# Mutating a minibinder against a betaproteobacterial transmembrane protein

The surface covered by the starting binder was a patch of strand ends, loops and a helix face on a transmembrane protein from Betaproteobacteria, where basic side chains surrounded a small hydrophobic area. The binder had 66 residues in three helices.

Target sequence: MKSNVSYLGAWLAAAGLAFALAFAAPNDSSVMGRLPAFMAQTLLRQPVTVPEGLPSDRTLALITFKRGQRADVESWIQGMNLRNDPSITWMRMPVLNDPGTLTGRSAVEDRLLQHYTADSERAKMVPVFTDRASFVRSAGLASTDQVYAVVVNRQGEVLARVEGQFDADKAQTLRETLRSQSF

Starting binder: SDEEEENRRRRERFMAGFRRRAPDYRRRAERKGMTEAELFRYVRRLLGDDRYTVREIFIILDARLA

The two are predicted to dock like this:
């Protein structure tokens, strides 16, 4: 048997199987994308090592790229009642290009602290300083023009992804994925 | 669109401040071994990210070129 003749072929076969398994449920698995690895912190300065240090193996991340997307994020938080549902682990992830200086990161964090004054809000706010283009590609996002709500595990796999503002059918998909057990 | 117009005004505000600072920024970039092309690429990357305010971009530039 030619064990290494088709390293690419074996990889393609595994990807094909993952795609086929995605048809078994309304939410997709690892073929949808993967969050990159990075170090972040909440606005309370609590470290968050993504993805292995995520607070739950099914975490809802509300991802934004533009300041004008705040209302869409809020629509998800309110529509899913996230502030009052302790069964759902969630966070907000505003994504910025890394400024390359600690002073720049601190300036952004200070502005966010002025806007989010309650500790309960600060604990859920995880600013991400990274290469935005790479983040978008890795996580399987189409653009920076939308808010994304994704369910991600501690391997960084995107298990479900919806975009835009709150929608009851999209929210049902997220809830089903959050409740599902990993194999 | 309103978003496109707001981005245009933001770029104009930044460029007005940048023009005033440009001779100093070029000198400081040169001291740090940063080419003019590298400086403009860095600025464009920050300015293209609308999560940064104009004020924050100048804070970042001052820190980077300190």
């Amino acid at each position: 048997m030619k064990s290494n003749v088709s390293y690419l072929g074996a990889w393609l076969a595994a990807a094909g199987l993952a795609f086929a398994l995605a048809f078994a449920a309304p939410n997709d698995s690892s073929v949808m994308g993967r969050l990159p690895a990075f170090m972040a912190q909440t606005l309370l300065r609590q470290p968050v090592t993504v993805p292995e240090g995520l607070p739950s193996d099914r975490t809802l991340a509300l991802i934004t790229f533009k300041r004008g997307q705040r209302a869409d994020v809020e629509s998800w938080i309110q529509g899913m009642n996230l502030r009052n549902d302790p069964s759902i682990t969630w966070m907000r992830m505003p994504v910025l290009n890394d400024p390359g200086t600690l002073t720049g990161r601190s300036a952004v964090e200070d502005r966010l602290l002025q806007h989010y004054t309650a500790d309960s809000e600060r604990a859920k706010m995880v600013p991400v300083f990274t290469d935005r283009a790479s983040f978008v590609r890795s996580a399987g996002l189409a653009s920076t023009d939308q808010v994304y709500a994704v369910v991600v595990n501690r391997q960084g796999e995107v298990l479900a992804r919806v975009e835009g503002q709150f929608d009851a059918d999209k929210a049902q998909t997220l809830r089903e994925t959050l409740r599902s057990q990993s194999f | 669109s309103d978003e496109e117009e707001e981005n245009r005004r933001r770029r104009e505000r930044f460029m007005a401040g940048f023009r005033r600072r440009a001779p100093d920024y070029r000198r400081r970039a040169e001291r740090k071994g940063m080419t003019e092309a590298e400086l403009f690429r860095y600025v464009r990357r920050l300015l293209g990210d609308d999560r940064y305010t104009v004020r924050e971009i100048f804070i970042i530039l001052d820190a980077r070129l300190a």

All structures and outcomes here were computed, and none was confirmed by experiment. Each step mutated the best design so far, called the reference, and was compared with it.

## Step 1: T35S and R51M

Binder T35, in a loop, made no steady target contact. Binder R51, in the loop before helix 3, lay against target F65, K66, P94 and L96 and hydrogen-bonded to T64, the K66 backbone and, through its own backbone, R111. The variant was predicted to engage the target far less strongly than the reference did.

It could not be placed reliably. Methionine cannot make arginine's side-chain hydrogen bonds, but with two changes together, neither could be blamed alone.

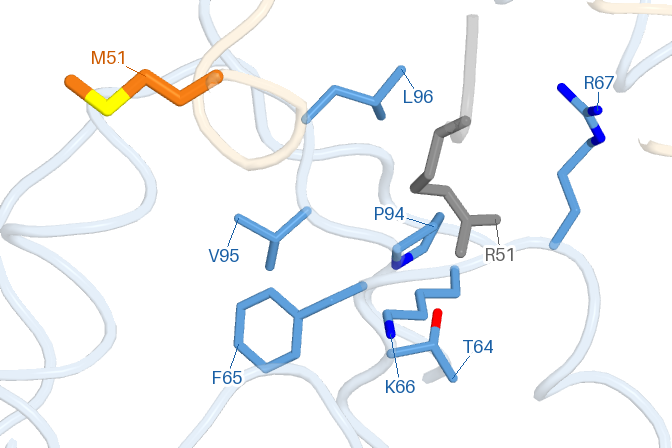
R51M laid onto the earlier pose, with the old side chain gray, the new one orange, and target residues including T64, F65 and L96 blue. Each close-up shows one of several predicted models, with close polar atoms joined by dashes; the discussion ignores those that don't recur across predictions.

## Step 2: Y42D and E56R

Binder Y42, on helix 2, hydrogen-bonded to the backbone of target P99. Binder E56, on helix 3, touched target V108 and formed a salt bridge with R111. With both mutations in place, modelled binding was far looser.

No dependable pose emerged. Arginine at 56 would probably repel target R111, though losing the tyrosine may also have mattered.

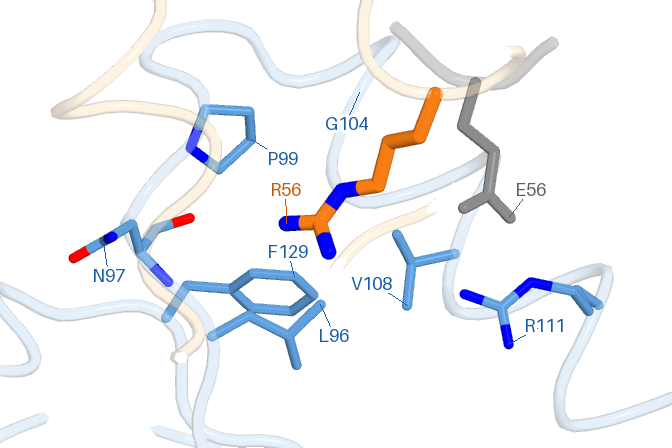
E56R laid onto the earlier pose, with target G104, V108 and R111.

## Step 3: R45Q

Binder R45, on helix 2, rested on target N97 and hydrogen-bonded to the D98 backbone. The prediction for R45Q was a large regression from the reference.

The binding mode became uncertain. Glutamine is shorter and neutral, so arginine's reach or charge probably mattered beside this target loop.

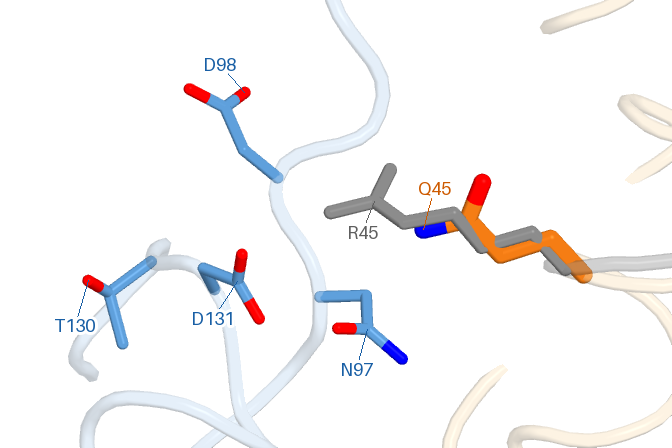
R45Q with target N97, D98, T130 and D131.

## Step 4: I60A

Binder I60, on helix 3, packed against target P99 and G104. In silico, the variant's affinity improved greatly, and I60A was carried forward in the new reference.

Alanine only grazed those two residues. Binder E56 gained contact with target A107, while binder Y52 and R64 lost theirs with target P99 and T101, respectively. Glycine leaves the target's backbone exposed at 104, and a methyl group probably let helix 3 settle there more comfortably than branched isoleucine had.

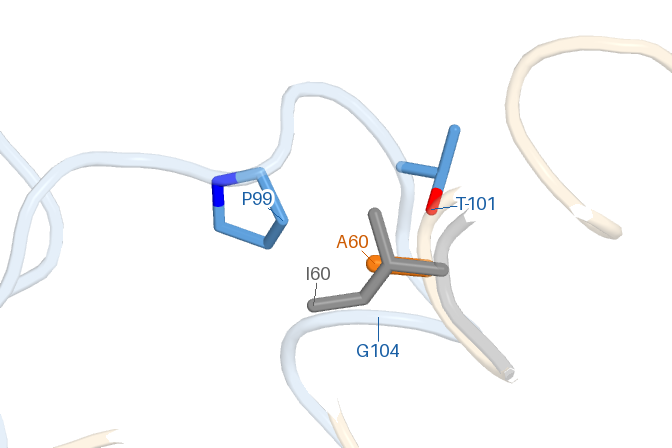
I60A with target P99, T101 and G104.

## Step 5: E3L and D50I

Binder E3, on helix 1, just brushed target G68. Binder loop residue D50 leaned on target K66 and hydrogen-bonded through its backbone to R67. The variant was expected to engage the target far more weakly than the reference did.

Its position was unresolved. Removing two acids near a basic patch plausibly cost electrostatic attraction, although their separate shares were unknown.

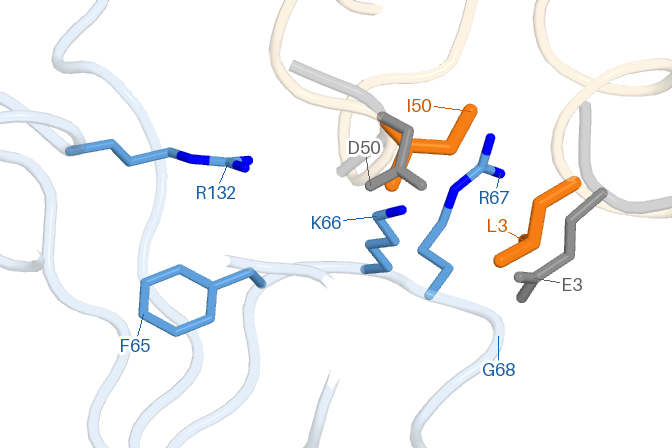
D50I and E3L laid onto the earlier pose, with target K66, R67 and G68.

## Step 6: Y42G and A60L

Binder Y42 now both packed against target P99 and hydrogen-bonded to its backbone, while binder A60 lightly touched P99 and G104. Once mutated, the binder was predicted to hold the target far more loosely.

There was no trustworthy pose to inspect. Glycine removed the ring and may have weakened helix 2, and leucine restored bulk where trimming had helped. Either could have been responsible.

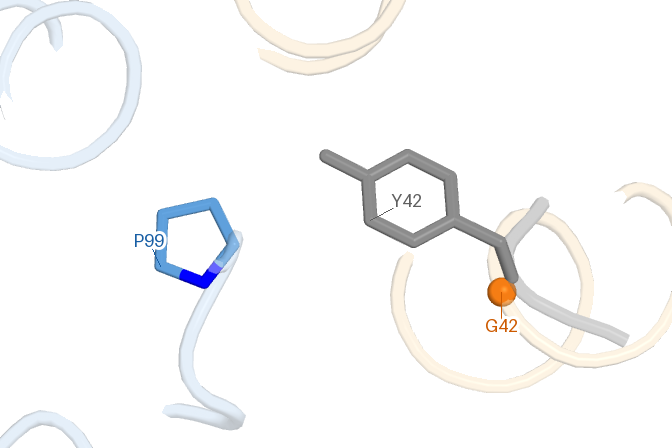
Y42G laid onto the earlier pose, with target P99.

## Step 7: R51S and E56H

Binder R51 still lay among target F65, K66, P94 and L96 with its hydrogen bonds intact. Binder E56 touched target A107 and V108 and paired with R111. The computed result was a steep regression from the reference.

The complex was poorly defined. Serine would fill little of arginine's space, and a mostly neutral histidine would be unlikely to keep the salt bridge.

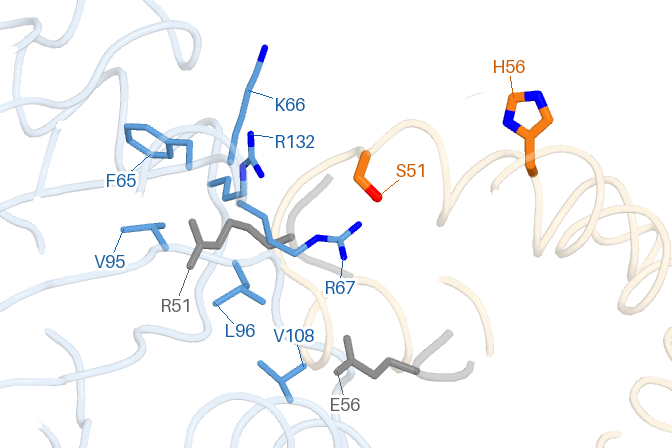
R51S and E56H laid onto the earlier pose, with target F65, K66, L96 and V108.

## Step 8: R51Y and A60T

Binder R51 reached between target F65 and L96 to T64, and binder A60 skimmed target P99 and G104. The variant's predicted affinity declined sharply relative to the reference.

No contacts could be assigned with confidence. A rigid ring may have fitted poorly where a flexible chain had lain, or branched threonine may have crowded position 60.

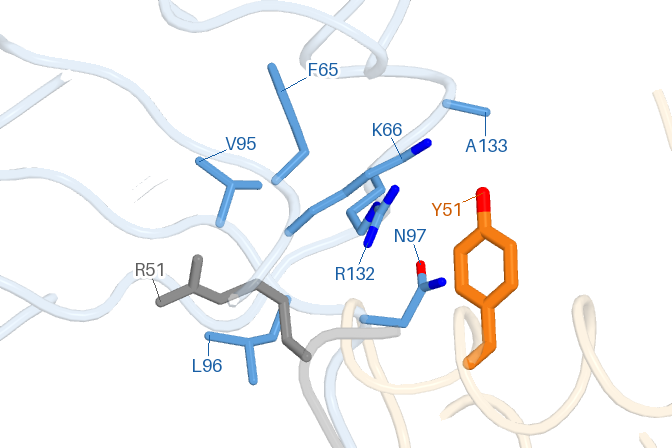
R51Y laid onto the earlier pose, with target F65, K66, L96 and R132.

## Step 9: Y42E and Y52E

Binder Y42 sat on target P99, while binder loop residue Y52 covered target L96 and V108 and hydrogen-bonded to the N97 backbone. As modelled, the variant engaged the target far less strongly than the reference did.

It found no convincing placement. Trading two aromatic rings for carboxylates probably suited this nonpolar surface badly.

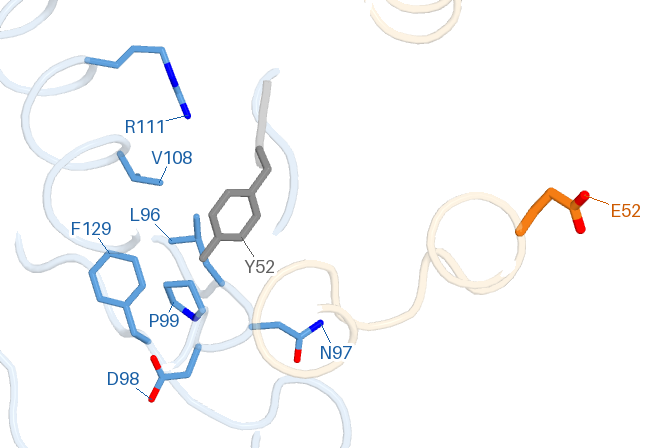
Y52E laid onto the earlier pose, with target L96, N97, P99 and V108.

## Step 10: R45L and Y52L

Binder R45 contacted target N97 and the D98 backbone, and binder Y52 contacted target L96, V108 and the N97 backbone. With leucine at both sites, predicted binding was much looser.

The pose was again uncertain. Leucine offers no side-chain hydrogen bond, so hydrophobicity alone was apparently insufficient at one or both positions.

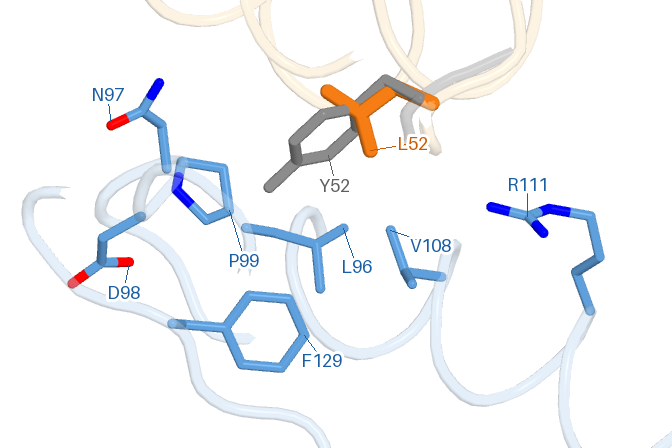
Y52L laid onto the earlier pose, with target L96, N97 and V108.

## Step 11: Y42S

Binder Y42, with its packing and hydrogen bond to target P99, was now changed alone. The prediction was a regression from the reference.

Serine made no lasting target contact, and the binder shifted, bringing its Y52 back onto target P99 and its R64 onto target T101. Those gains did not compensate, and serine was probably too short to do the tyrosine's job.

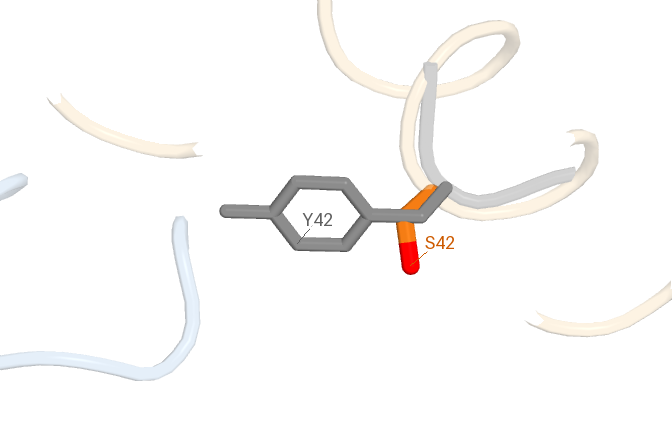
Y42S with the old binder laid onto the new pose and no target residue near enough to be drawn.

## Step 12: E56D

Binder E56 packed along target A107, V108 and R111 and formed a salt bridge with the last. In silico, the variant's affinity fell far below that of the reference.

Aspartate kept the salt bridge and the A107 contact but lost the packing against V108 and R111. The pose moved, and binder R51 lost target F65 and its backbone hydrogen bond to R111. Elsewhere, binder E3 paired with target K66, binder F14 and M15 met target F19, and binder R10 left target R67. Charge alone was apparently not enough at 56, where glutamate's extra methylene probably supplied packing and spacing.

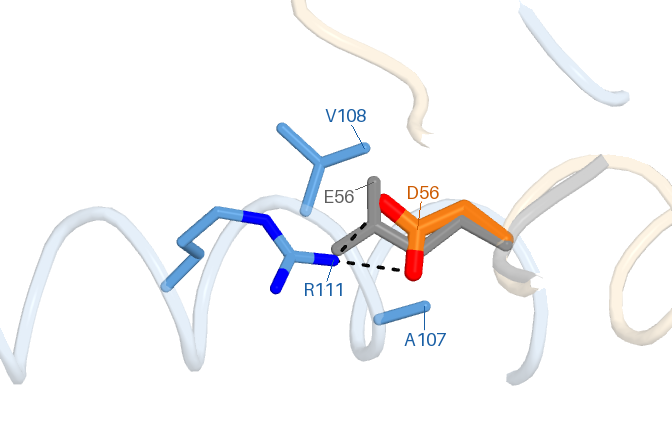
E56D with target A107, V108 and R111, the old binder laid onto the new pose.

## Step 13: R10Q

Binder R10, on helix 1, sat near another positive charge, target R67. The variant was predicted to engage the target far less strongly than the reference did.

No reliable arrangement emerged. Removing a repulsion might have been expected to help, so the contacts did not explain this result.

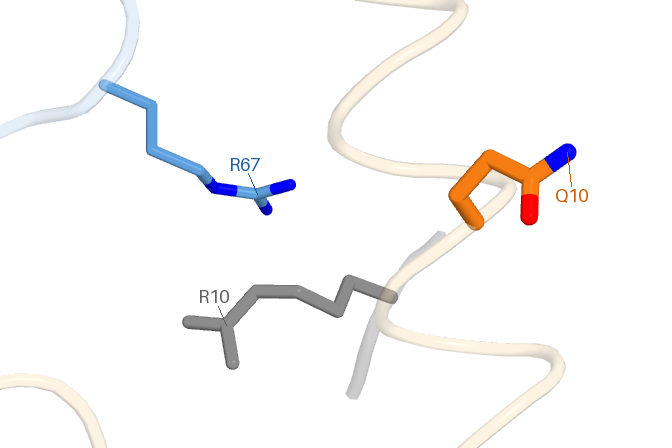
R10Q laid onto the earlier pose, with target R67.

## Step 14: R19A and R51M

Binder R19, on helix 1, had no persistent target contact. Binder R51 held its packing site and its hydrogen bonds to target T64, K66 and R111. With both mutations, the binder was predicted to bind more tightly, and it became the reference.

Binder A19 barely reached target L12. Binder M51 gave up the hydrogen bonds to target T64 and K66, but kept the backbone bond to R111 and nestled against F65, K66, R67, P94 and L96. The pose shifted, placing binder N7 on target F23 and binder E3 in a salt bridge with target K66, though also near the acidic D145.

Methionine plausibly mimicked arginine's aliphatic stem without bringing charge to a basic region. Yet R51M had fared badly in step 1, alongside T35S and with I60 and R19 present. Its effect may have depended on that context, and neither mutation here could be credited alone.

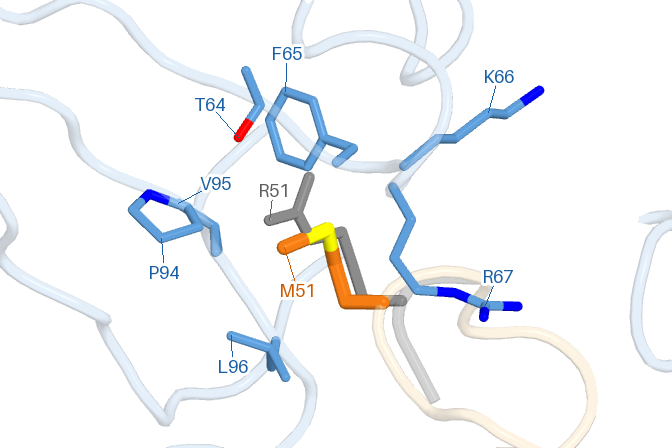
R51M with target T64, F65, K66, R67, P94 and L96, the old binder laid onto the new pose.

## Step 15: R26L

In the new reference, binder R26 on helix 1 lay against target W11. The computed outcome for R26L was a large regression.

The variant could not be positioned with confidence. Arginine can make a cation–π interaction with tryptophan, which leucine cannot, and that may have been the loss.

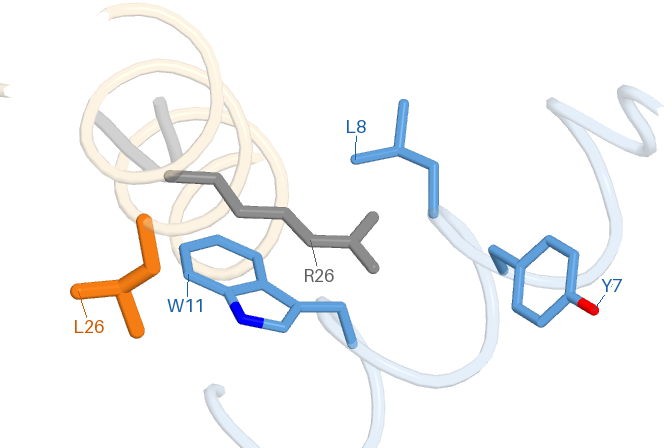
R26L laid onto the earlier pose, with target Y7, L8 and W11.

## The resulting design and what the target favors

The best design came from step 14 and carried R19A, R51M and I60A. It was predicted to be far better than the start, with a confidently modelled interface.

Final binder: SDEEEENRRRRERFMAGFARRAPDYRRRAERKGMTEAELFRYVRRLLGDDMYTVREIFIALDARLA

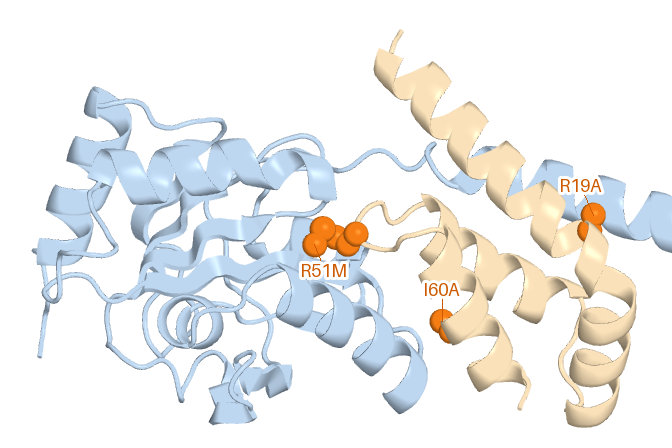
The whole final complex, with the target pale blue, the binder pale orange and the side chains changed by R19A, R51M and I60A as orange spheres.

The final footprint also took in the target's N-terminal helix. Binder F14, M15, F18, L39, F40, V43 and L47 formed a hydrophobic face around target W11, L12 and F19, although none of these binder positions was mutated. Binder D49, which paired with target R132, was also untested.

Single mutations gave the firmest guidance. On the binder, the predictions favor a small residue at 60 opposite target P99 and G104, glutamate at 56 for both charge and reach toward target R111, and tyrosine at 42 against target P99. They also favor arginine at 45 beside target N97, at 26 against target W11 and, for unclear reasons, at 10.

Paired mutations suggested more tentatively that the binder should keep tyrosine at 52, acids at 3 and 50 near target K66, and a long, flexible chain at 51, where methionine did well alongside A19 and A60. The predictions argue against bulk at 60, against shortening or reversing the acid at 56, and against removing the side chains that hydrogen-bond to the target's backbone from N97 to P99.